# Designing a minibinder for a Rap1a domain protein

The target is a Rap1a immunity protein domain-containing protein from Sphingomonadales.

Target sequence: MRAPLLALPFALLAASPAPAAQPGGSAFMFESGTSLLAKCRNKAPEYGLACTAYIVGVVDGIRKDLFIGRGRQVCWPDRMSADDARRTVVAYLERWPDQRRSPASVLVSVALNDRYPCQK

Starting binder: SEEEEEEARIEQIREDLEEYLEELEENGASPESKEPFMRNYTRWAGYAAGLDEDVVEDLLEDVEEKFR

Predicted structure:
């Protein structure tokens, strides 16, 4: 006796949906604070380079966006060195371990604002 | 209008910040850790978006009240 294979014609409209993008700007990010800090702490030279390059890349990206926005500002020094930026970010990530799971690009901005706030 | 654009920037910052704060809470972040995150994110994002100081501080107060 063969049971007919009745494929369910609605294999249910619910194909596993790709996770909907959350409202609120949570795009995919390559680095977390955890993975960035691990690179910054690794003694192998390629990881020190990756740490610094990532941080400078975020800073440059933000400054590029400010050039195309009206009235936009950061209060970071105009000539902040890569080493100053790196030290600032690492110190912040070490001070606040429970923030490390946030995107690294967000934490770079938060850390630099903590060190260099626009004075109120 | 410029007023509508400013309100949209404020709402974008609020939505992004609330999402990050919810993730921090899900990951067990302490109130002591959340507070500097809220303050630094709101001020950085607000000024980066071109908001005036008064608007930034009102937004921060709203978010701090909600997330205590």
């Amino acid at each position: 006796m063969r049971a007919p294979l009745l494929a369910l014609p609605f294999a249910l409209l619910a194909a596993s949906p790709a996770p909907a993008a959350q409202p609120g700007g949570s795009a995919f990010m390559f680095e977390s604070g955890t993975s960035l800090l691990a690179k910054c702490r690794n003694k192998a030279p390629e990881y020190g380079l990756a740490c610094t390059a990532y941080i400078v890349g975020v800073v440059d990206g933000i400054r590029k966006d400010l050039f195309i926005g009206r009235g936009r500002q950061v209060c970071w020094p105009d000539r902040m060195s890569a080493d100053d930026a790196r030290r600032t970010v690492v110190a912040y990530l070490e001070r606040w371990p429970d923030q490390r799971r946030s995107p690294a690009s967000v934490l770079v901005s938060v850390a630099l604002n903590d060190r260099y706030p626009c004075q109120k | 209008s410029e007023e509508e654009e400013e309100e949209a920037r404020i709402e974008q910052i609020r939505e992004d910040l609330e999402e990050y704060l919810e993730e921090l809470e899900e990951n067990g972040a302490s109130p002591e850790s959340k507070e500097p995150f809220m303050r630094n994110y709101t001020r950085w994002a607000g000024y980066a978006a071109g908001l005036d100081e008064d608007v930034v501080e009102d937004l921060l107060e709203d978010v701090e009240e909600k997330f205590r």

All structures and binding outcomes here are computed predictions, and none has been measured experimentally.

## Mutant 1

Problem: Does E32S+E53S improve the starting binder, our initial baseline?

Solution: The pair is computed to be strongly unfavorable. Binder Glu32 in helix 2 grazes target Trp96, and binder Glu53 in helix 3 rests against target Lys120. With both shortened to serine, no reliable pose emerges. Only favorable mutants replace the baseline, so it stays.

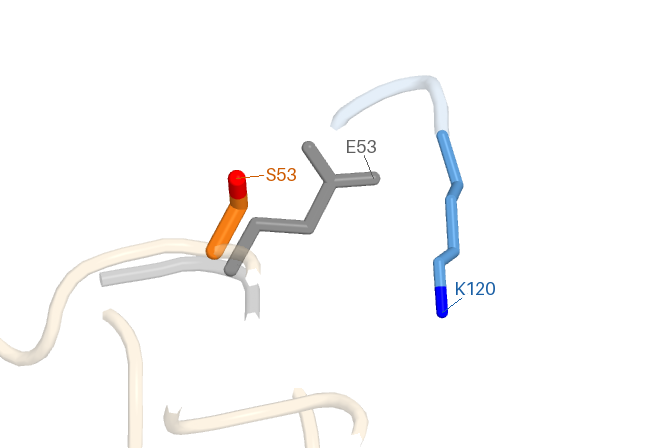
E53S, overlaid on the baseline pose near target Lys120, with the old side chain gray, the new orange and target residues blue. Throughout, dashed lines are the polar contacts of just the one model drawn; a bond that most other predictions lack is treated as absent in the text.

## Mutant 2

Problem: What do the conservative edits Y20F+R39K do?

Solution: They are computed to be highly unfavorable. In helix 1, binder Phe20 keeps tyrosine's contacts with target Pro103 and Val106 and adds Pro23. Binder position 39 has no steady partner either way, and Glu53 shifts from target Lys120 to Gln119. These changes do not explain the loss.

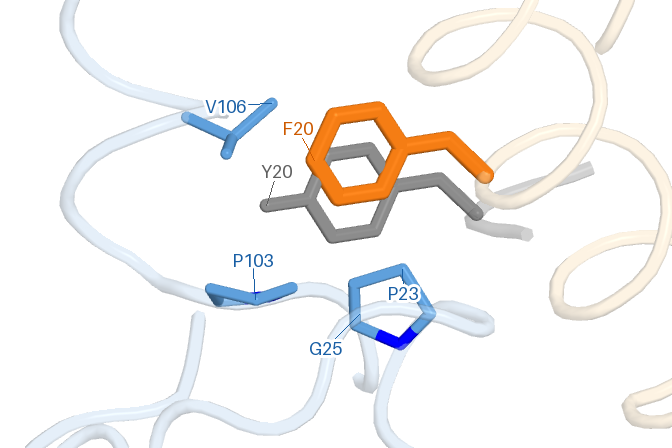
Y20F beside target Pro23, Pro103 and Val106.

## Mutant 3

Problem: How does A48L, in helix 2, fare?

Solution: It is computed to be very unfavorable. Binder Ala48 shares a backbone hydrogen bond with target Gln73, whereas the mutant cannot be placed confidently. A larger side chain may obstruct the backbones' close approach.

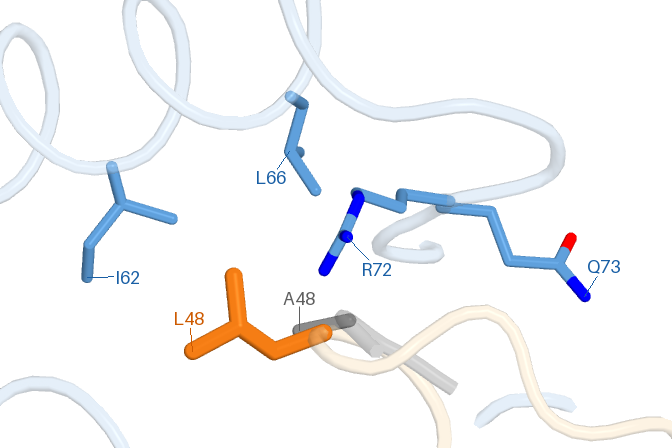
A48L overlaid on the baseline pose near target Ile62, Leu66 and Gln73.

## Mutant 4

Problem: What follows from E19Y+W44L?

Solution: This mutant is computed to be strongly unfavorable. Binder Glu19 skims target Gly24 through Ser26, while binder Trp44 covers target Ile62, Ser109 and Asn113. The mutant has no dependable pose, and either edit could be responsible.

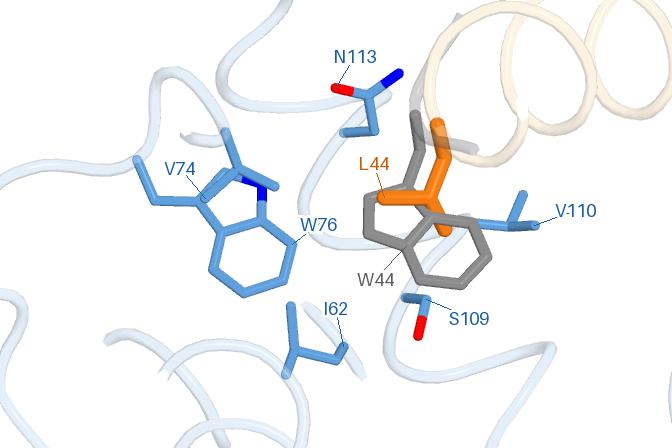
W44L near target Ile62, Ser109 and Asn113.

## Mutant 5

Problem: How does helix 2 take P36N?

Solution: The edit is computed to be favorable and joins the baseline. Like proline, binder Asn36 lies against target Trp96, but it also hydrogen-bonds to target Tyr92 and Asp114. Its amide probably suits these polar neighbors. Binder Glu32 gains a salt bridge to target Arg95, although some packing on target Asn113 and Lys120 disappears.

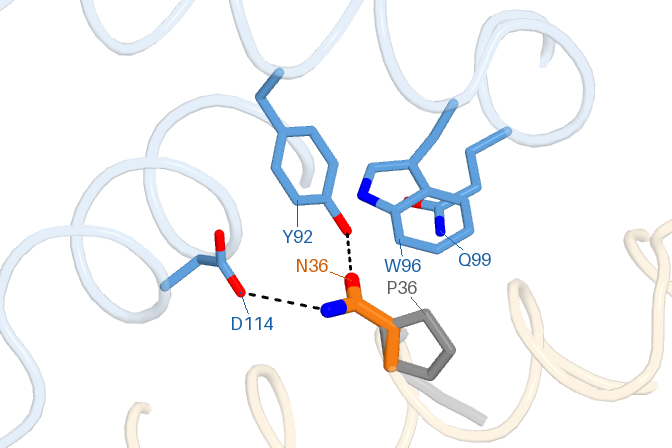
P36N among target Tyr92, Trp96 and Asp114.

## Mutant 6

Problem: What happens with L24Q+A48L?

Solution: The combination is computed to be highly unfavorable. Binder Gln24 retains leucine's contact with target Gln99 and adds a hydrogen bond to Ser102. Binder Leu48 reaches target Ile62 and Leu66 but loses the Gln73 backbone bond. Hydrogen bonds from binder Ser30 and Asn40 also go, suggesting a shifted fit.

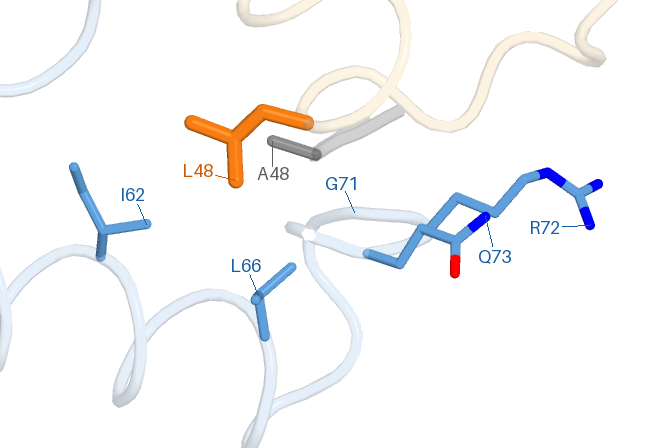
A48L beside target Ile62, Leu66 and Gln73.

## Mutant 7

Problem: Does N36P+E64L help?

Solution: It is computed to be strongly unfavorable. Restoring binder Pro36 removes the hydrogen bonds to target Tyr92 and Asp114, and the salt bridge to target Arg95 vanishes. Binder position 64 has no steady contact before or after, making the reversion the likelier cause.

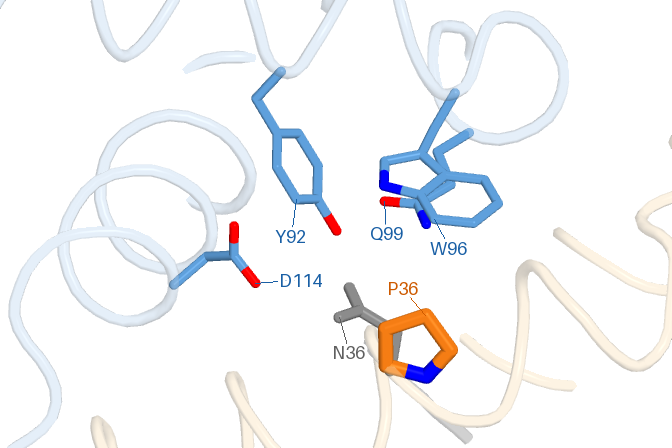
N36P near target Tyr92, Trp96 and Asp114.

## Mutant 8

Problem: What comes of replacing aromatic rings through Y20R+F37M?

Solution: The result is computed to be very unfavorable. Binder Tyr20 contacts target Pro103 and Val106, and binder Phe37 sits against target Gln99, Val106, Leu107 and Val110. No reliable pose remains. This largely hydrophobic patch may prefer rings, though neither edit is isolated.

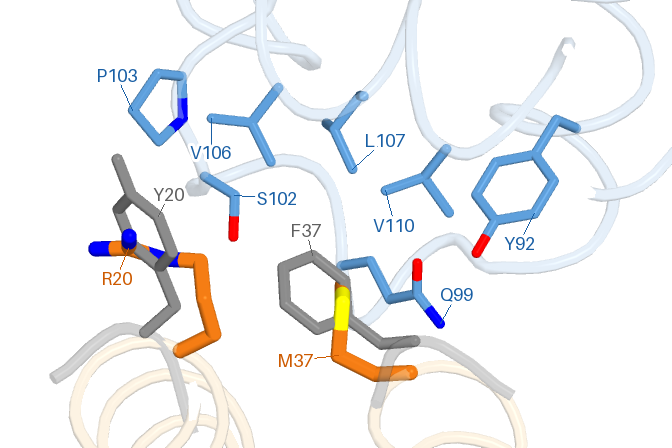
Y20R+F37M near target Pro103, Val106, Leu107 and Val110.

## Mutant 9

Problem: How does A48L alone fare with binder Asn36 present?

Solution: Again it is computed to be strongly unfavorable. Binder position 48 trades its backbone bond with target Gln73 for packing against Leu66, apparently a poor exchange.

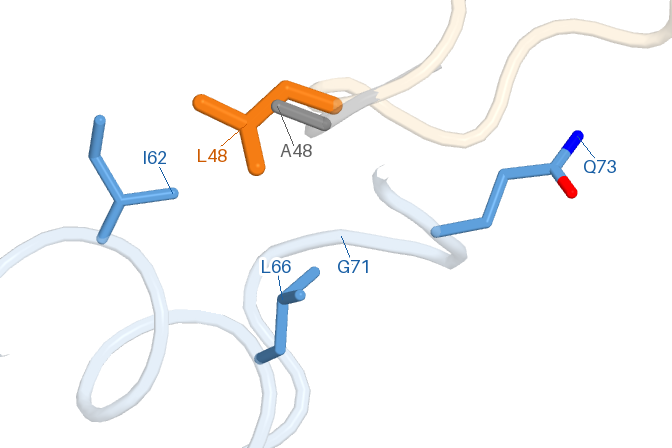
A48L near target Leu66 and Gln73.

## Mutant 10

Problem: What does N40K do midway along helix 2?

Solution: Lysine is computed to be highly unfavorable here. Binder Asn40 touches target Val110 and hydrogen-bonds to Asn113 and Asp114, including the latter's backbone. The mutant cannot be placed reliably. Despite the nearby acid, a long cation apparently cannot replace a compact amide that both donates and accepts hydrogen bonds.

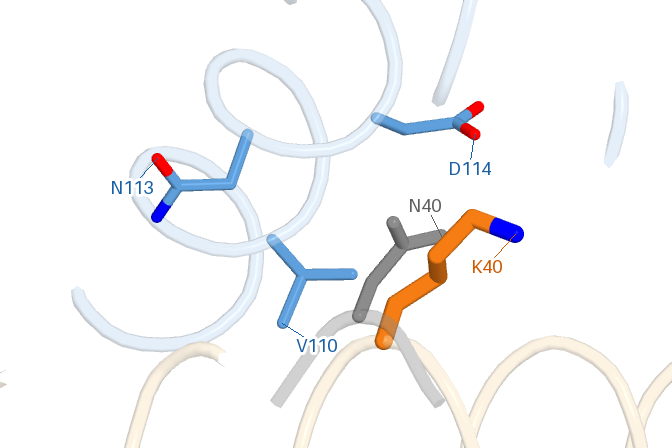
N40K beside target Val110, Asn113 and Asp114.

## Mutant 11

Problem: How does N27I+A48L compare with the baseline?

Solution: It is computed to be very unfavorable. Binder Ile27 touches target Asp98 and Arg101 but lacks asparagine's hydrogen bond to the latter. Binder Leu48 again swaps target Gln73 for Leu66, which alone could account for the loss.

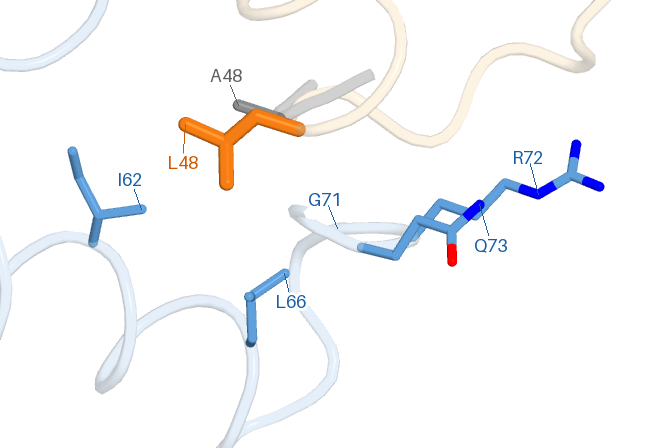
A48L among target Ile62, Leu66 and Gln73.

## Mutant 12

Problem: What is the effect of E23V+Y41R?

Solution: These edits are computed to be strongly unfavorable. Binder Glu23 only brushes target Gly25 and Ser26, while binder Tyr41 lies on target Val106 and Val110. The mutant's pose is uncertain, perhaps because a charge suits those valines poorly.

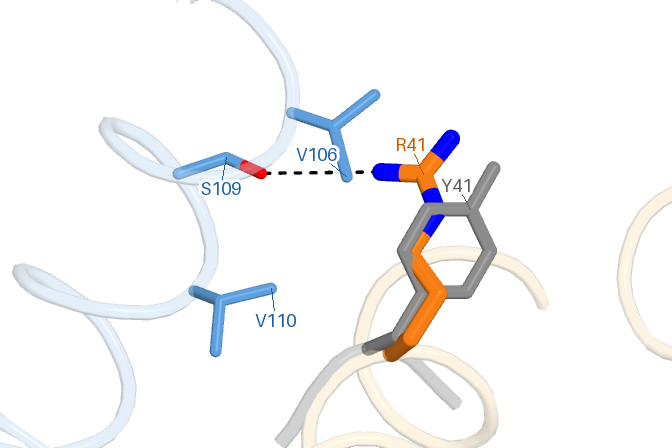
Y41R near target Val106, Ser109 and Val110.

## Mutant 13

Problem: Is S33E+R43L an improvement?

Solution: The pair is computed to be highly unfavorable. Binder Ser33 touches target Trp96 and hydrogen-bonds to Asp98 and Gln99, whereas binder Arg43 hardly reaches target Asn113. No dependable pose results. Glutamate might crowd the site or repel target Asp98.

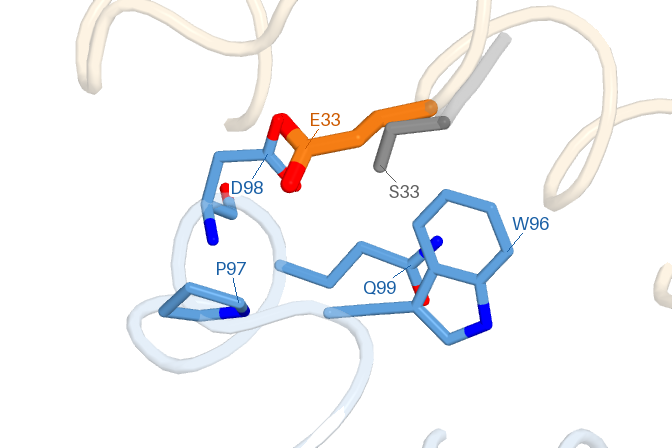
S33E overlaid on the baseline pose near target Trp96, Asp98 and Gln99.

## Mutant 14

Problem: What follows from E19H+W44V?

Solution: This mutant is computed to be favorable and becomes the baseline. Binder position 19 loses its hydrogen bond to target Ser26. Binder Val44 keeps target Ser109 and Asn113 but releases Ile62. Meanwhile, target Arg72 gains a backbone bond with binder Tyr47 and a salt bridge with binder Asp52. The smaller valine may let this region settle, but the edits share the credit.

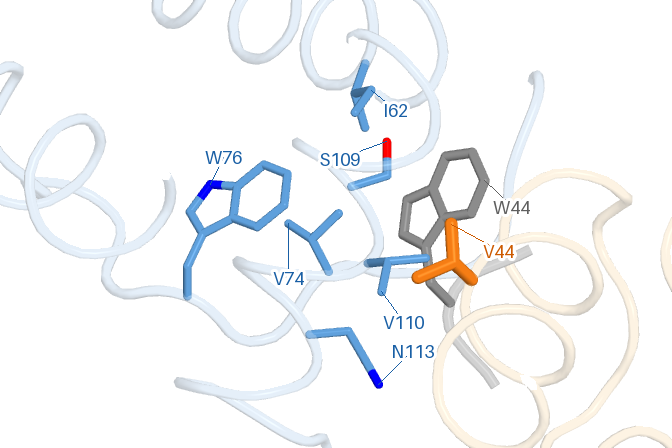
W44V near target Ile62, Ser109 and Asn113.

## Mutant 15

Problem: What does lengthening side chains through N27Q+D52E do?

Solution: The change is computed to be roughly neutral and is not kept. Binder Gln27 still hydrogen-bonds to target Arg101, now at its backbone, and binder Glu52 preserves the salt bridge to target Arg72. Similar chemistry seems to do similar work.

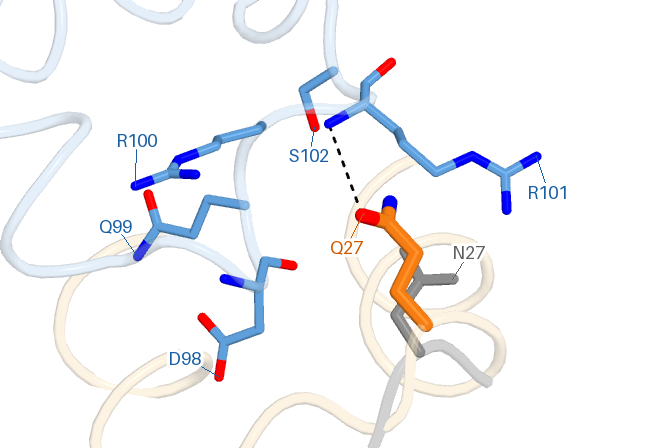
N27Q near target Asp98 and Arg101.

## Mutant 16

Problem: How does E32D+S33Q fare early in helix 2?

Solution: It is computed to be strongly unfavorable. Binder Glu32 pairs with target Arg95, and binder Ser33 bonds to target Asp98 and Gln99. The mutant lacks a reliable pose. Aspartate may be too short, or glutamine too bulky.

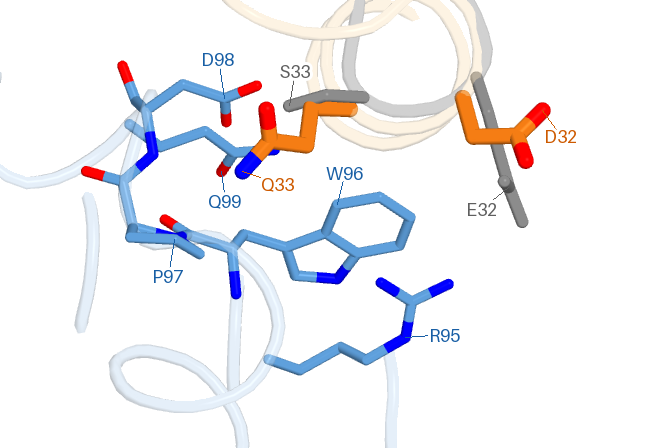
E32D+S33Q overlaid on the baseline pose near target Arg95 through Gln99.

## Mutant 17

Problem: What happens with N36F+A48Q?

Solution: Together they are computed to be very unfavorable. Binder Phe36 touches target Tyr92, Arg95, Trp96 and Asp114 but cannot supply asparagine's hydrogen bonds. Binder position 48 goes from grazing target Arg70 and Gly71 to contacting Ile62. The target's Arg95 salt bridge and Arg72 backbone bond also disappear, so packing seemingly fails to replace polar pairing.

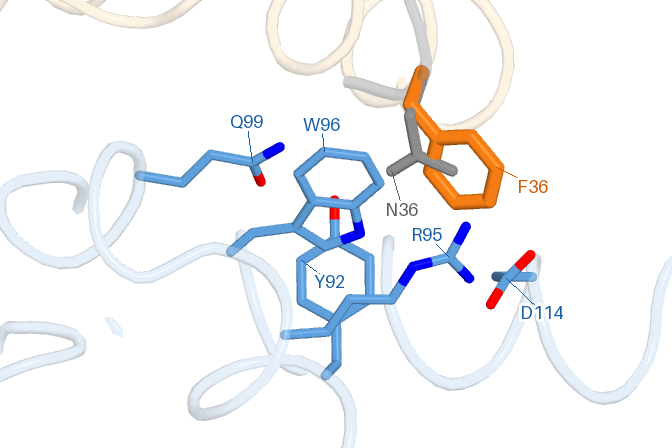
N36F among target Tyr92, Arg95, Trp96 and Asp114.

## Mutant 18

Problem: What comes of adding charges through N27D+Y47R?

Solution: The pair is computed to be favorable and enters the baseline. Binder Asp27 turns a hydrogen bond with target Arg101 into a salt bridge, joined by binder Glu23 and Glu26. Binder Arg47 keeps the target Arg72 backbone bond and Cys118 contact, leaves Gln73 and hydrogen-bonds to Asn113. Charge pairing and the new bond may both contribute.

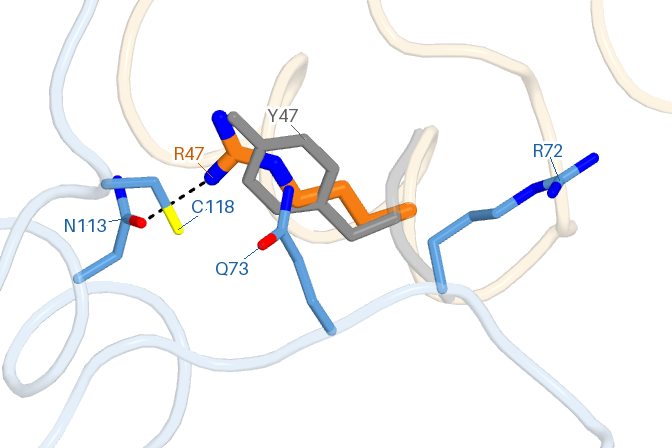
Y47R beside target Arg72, Asn113 and Cys118.

## Mutant 19

Problem: How do the binder's loops take A29Y+D52E?

Solution: This mutant is computed to be highly unfavorable. Binder Ala29 nestles against target Asp98, and binder Asp52 pairs with target Arg72. The mutant cannot be placed confidently. Since D52E is tolerated in mutant 15, tyrosine's bulk is the likelier cause.

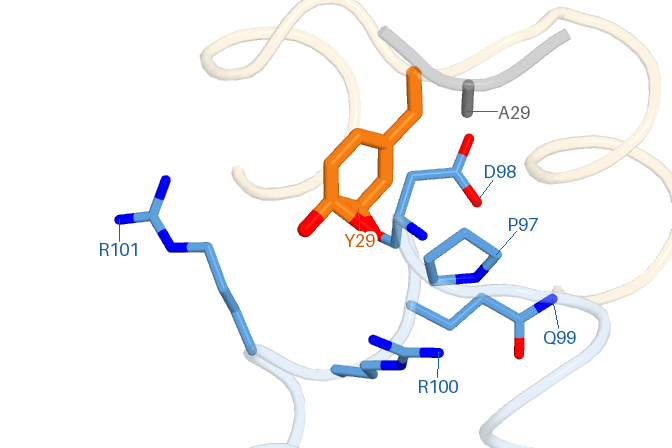
A29Y overlaid on the baseline pose near target Asp98 and Arg101.

## What the target wants

The best design is mutant 18, carrying E19H+N27D+P36N+W44V+Y47R, and it is computed to be far more favorable than the start.

Final binder: SEEEEEEARIEQIREDLEHYLEELEEDGASPESKENFMRNYTRVAGRAAGLDEDVVEDLLEDVEEKFR

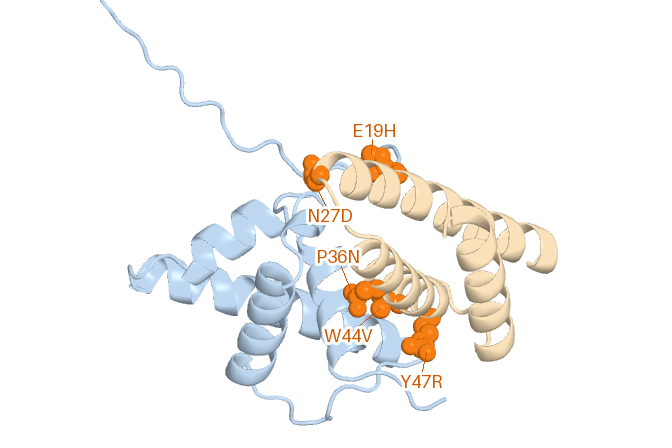
The final complex, with the target pale blue, the binder pale orange and side chains differing from the start as orange spheres.

The predictions favor an interface built mainly on binder helix 2. Its aromatic Phe37 and Tyr41 cover target Val106 and Val110, its compact amides Asn36 and Asn40 bond around target Asp114, and its small Ser33 meets target Asp98 and Gln99. Binder Val44 and Arg47, each introduced with another edit, fit beside target Asn113. Around this core, the favored design offers acids to target arginines: binder Glu23, Glu26 and Asp27 to Arg101, binder Glu32 to Arg95, and binder Asp52 to Arg72.

In the binder, the predictions most clearly disfavor leucine at 48, lysine at 40 and proline at 36. Paired edits suggest, less firmly, keeping Tyr20 and the core rings, avoiding bulk at 29 and 33, and not trading hydrogen bonds for extra packing.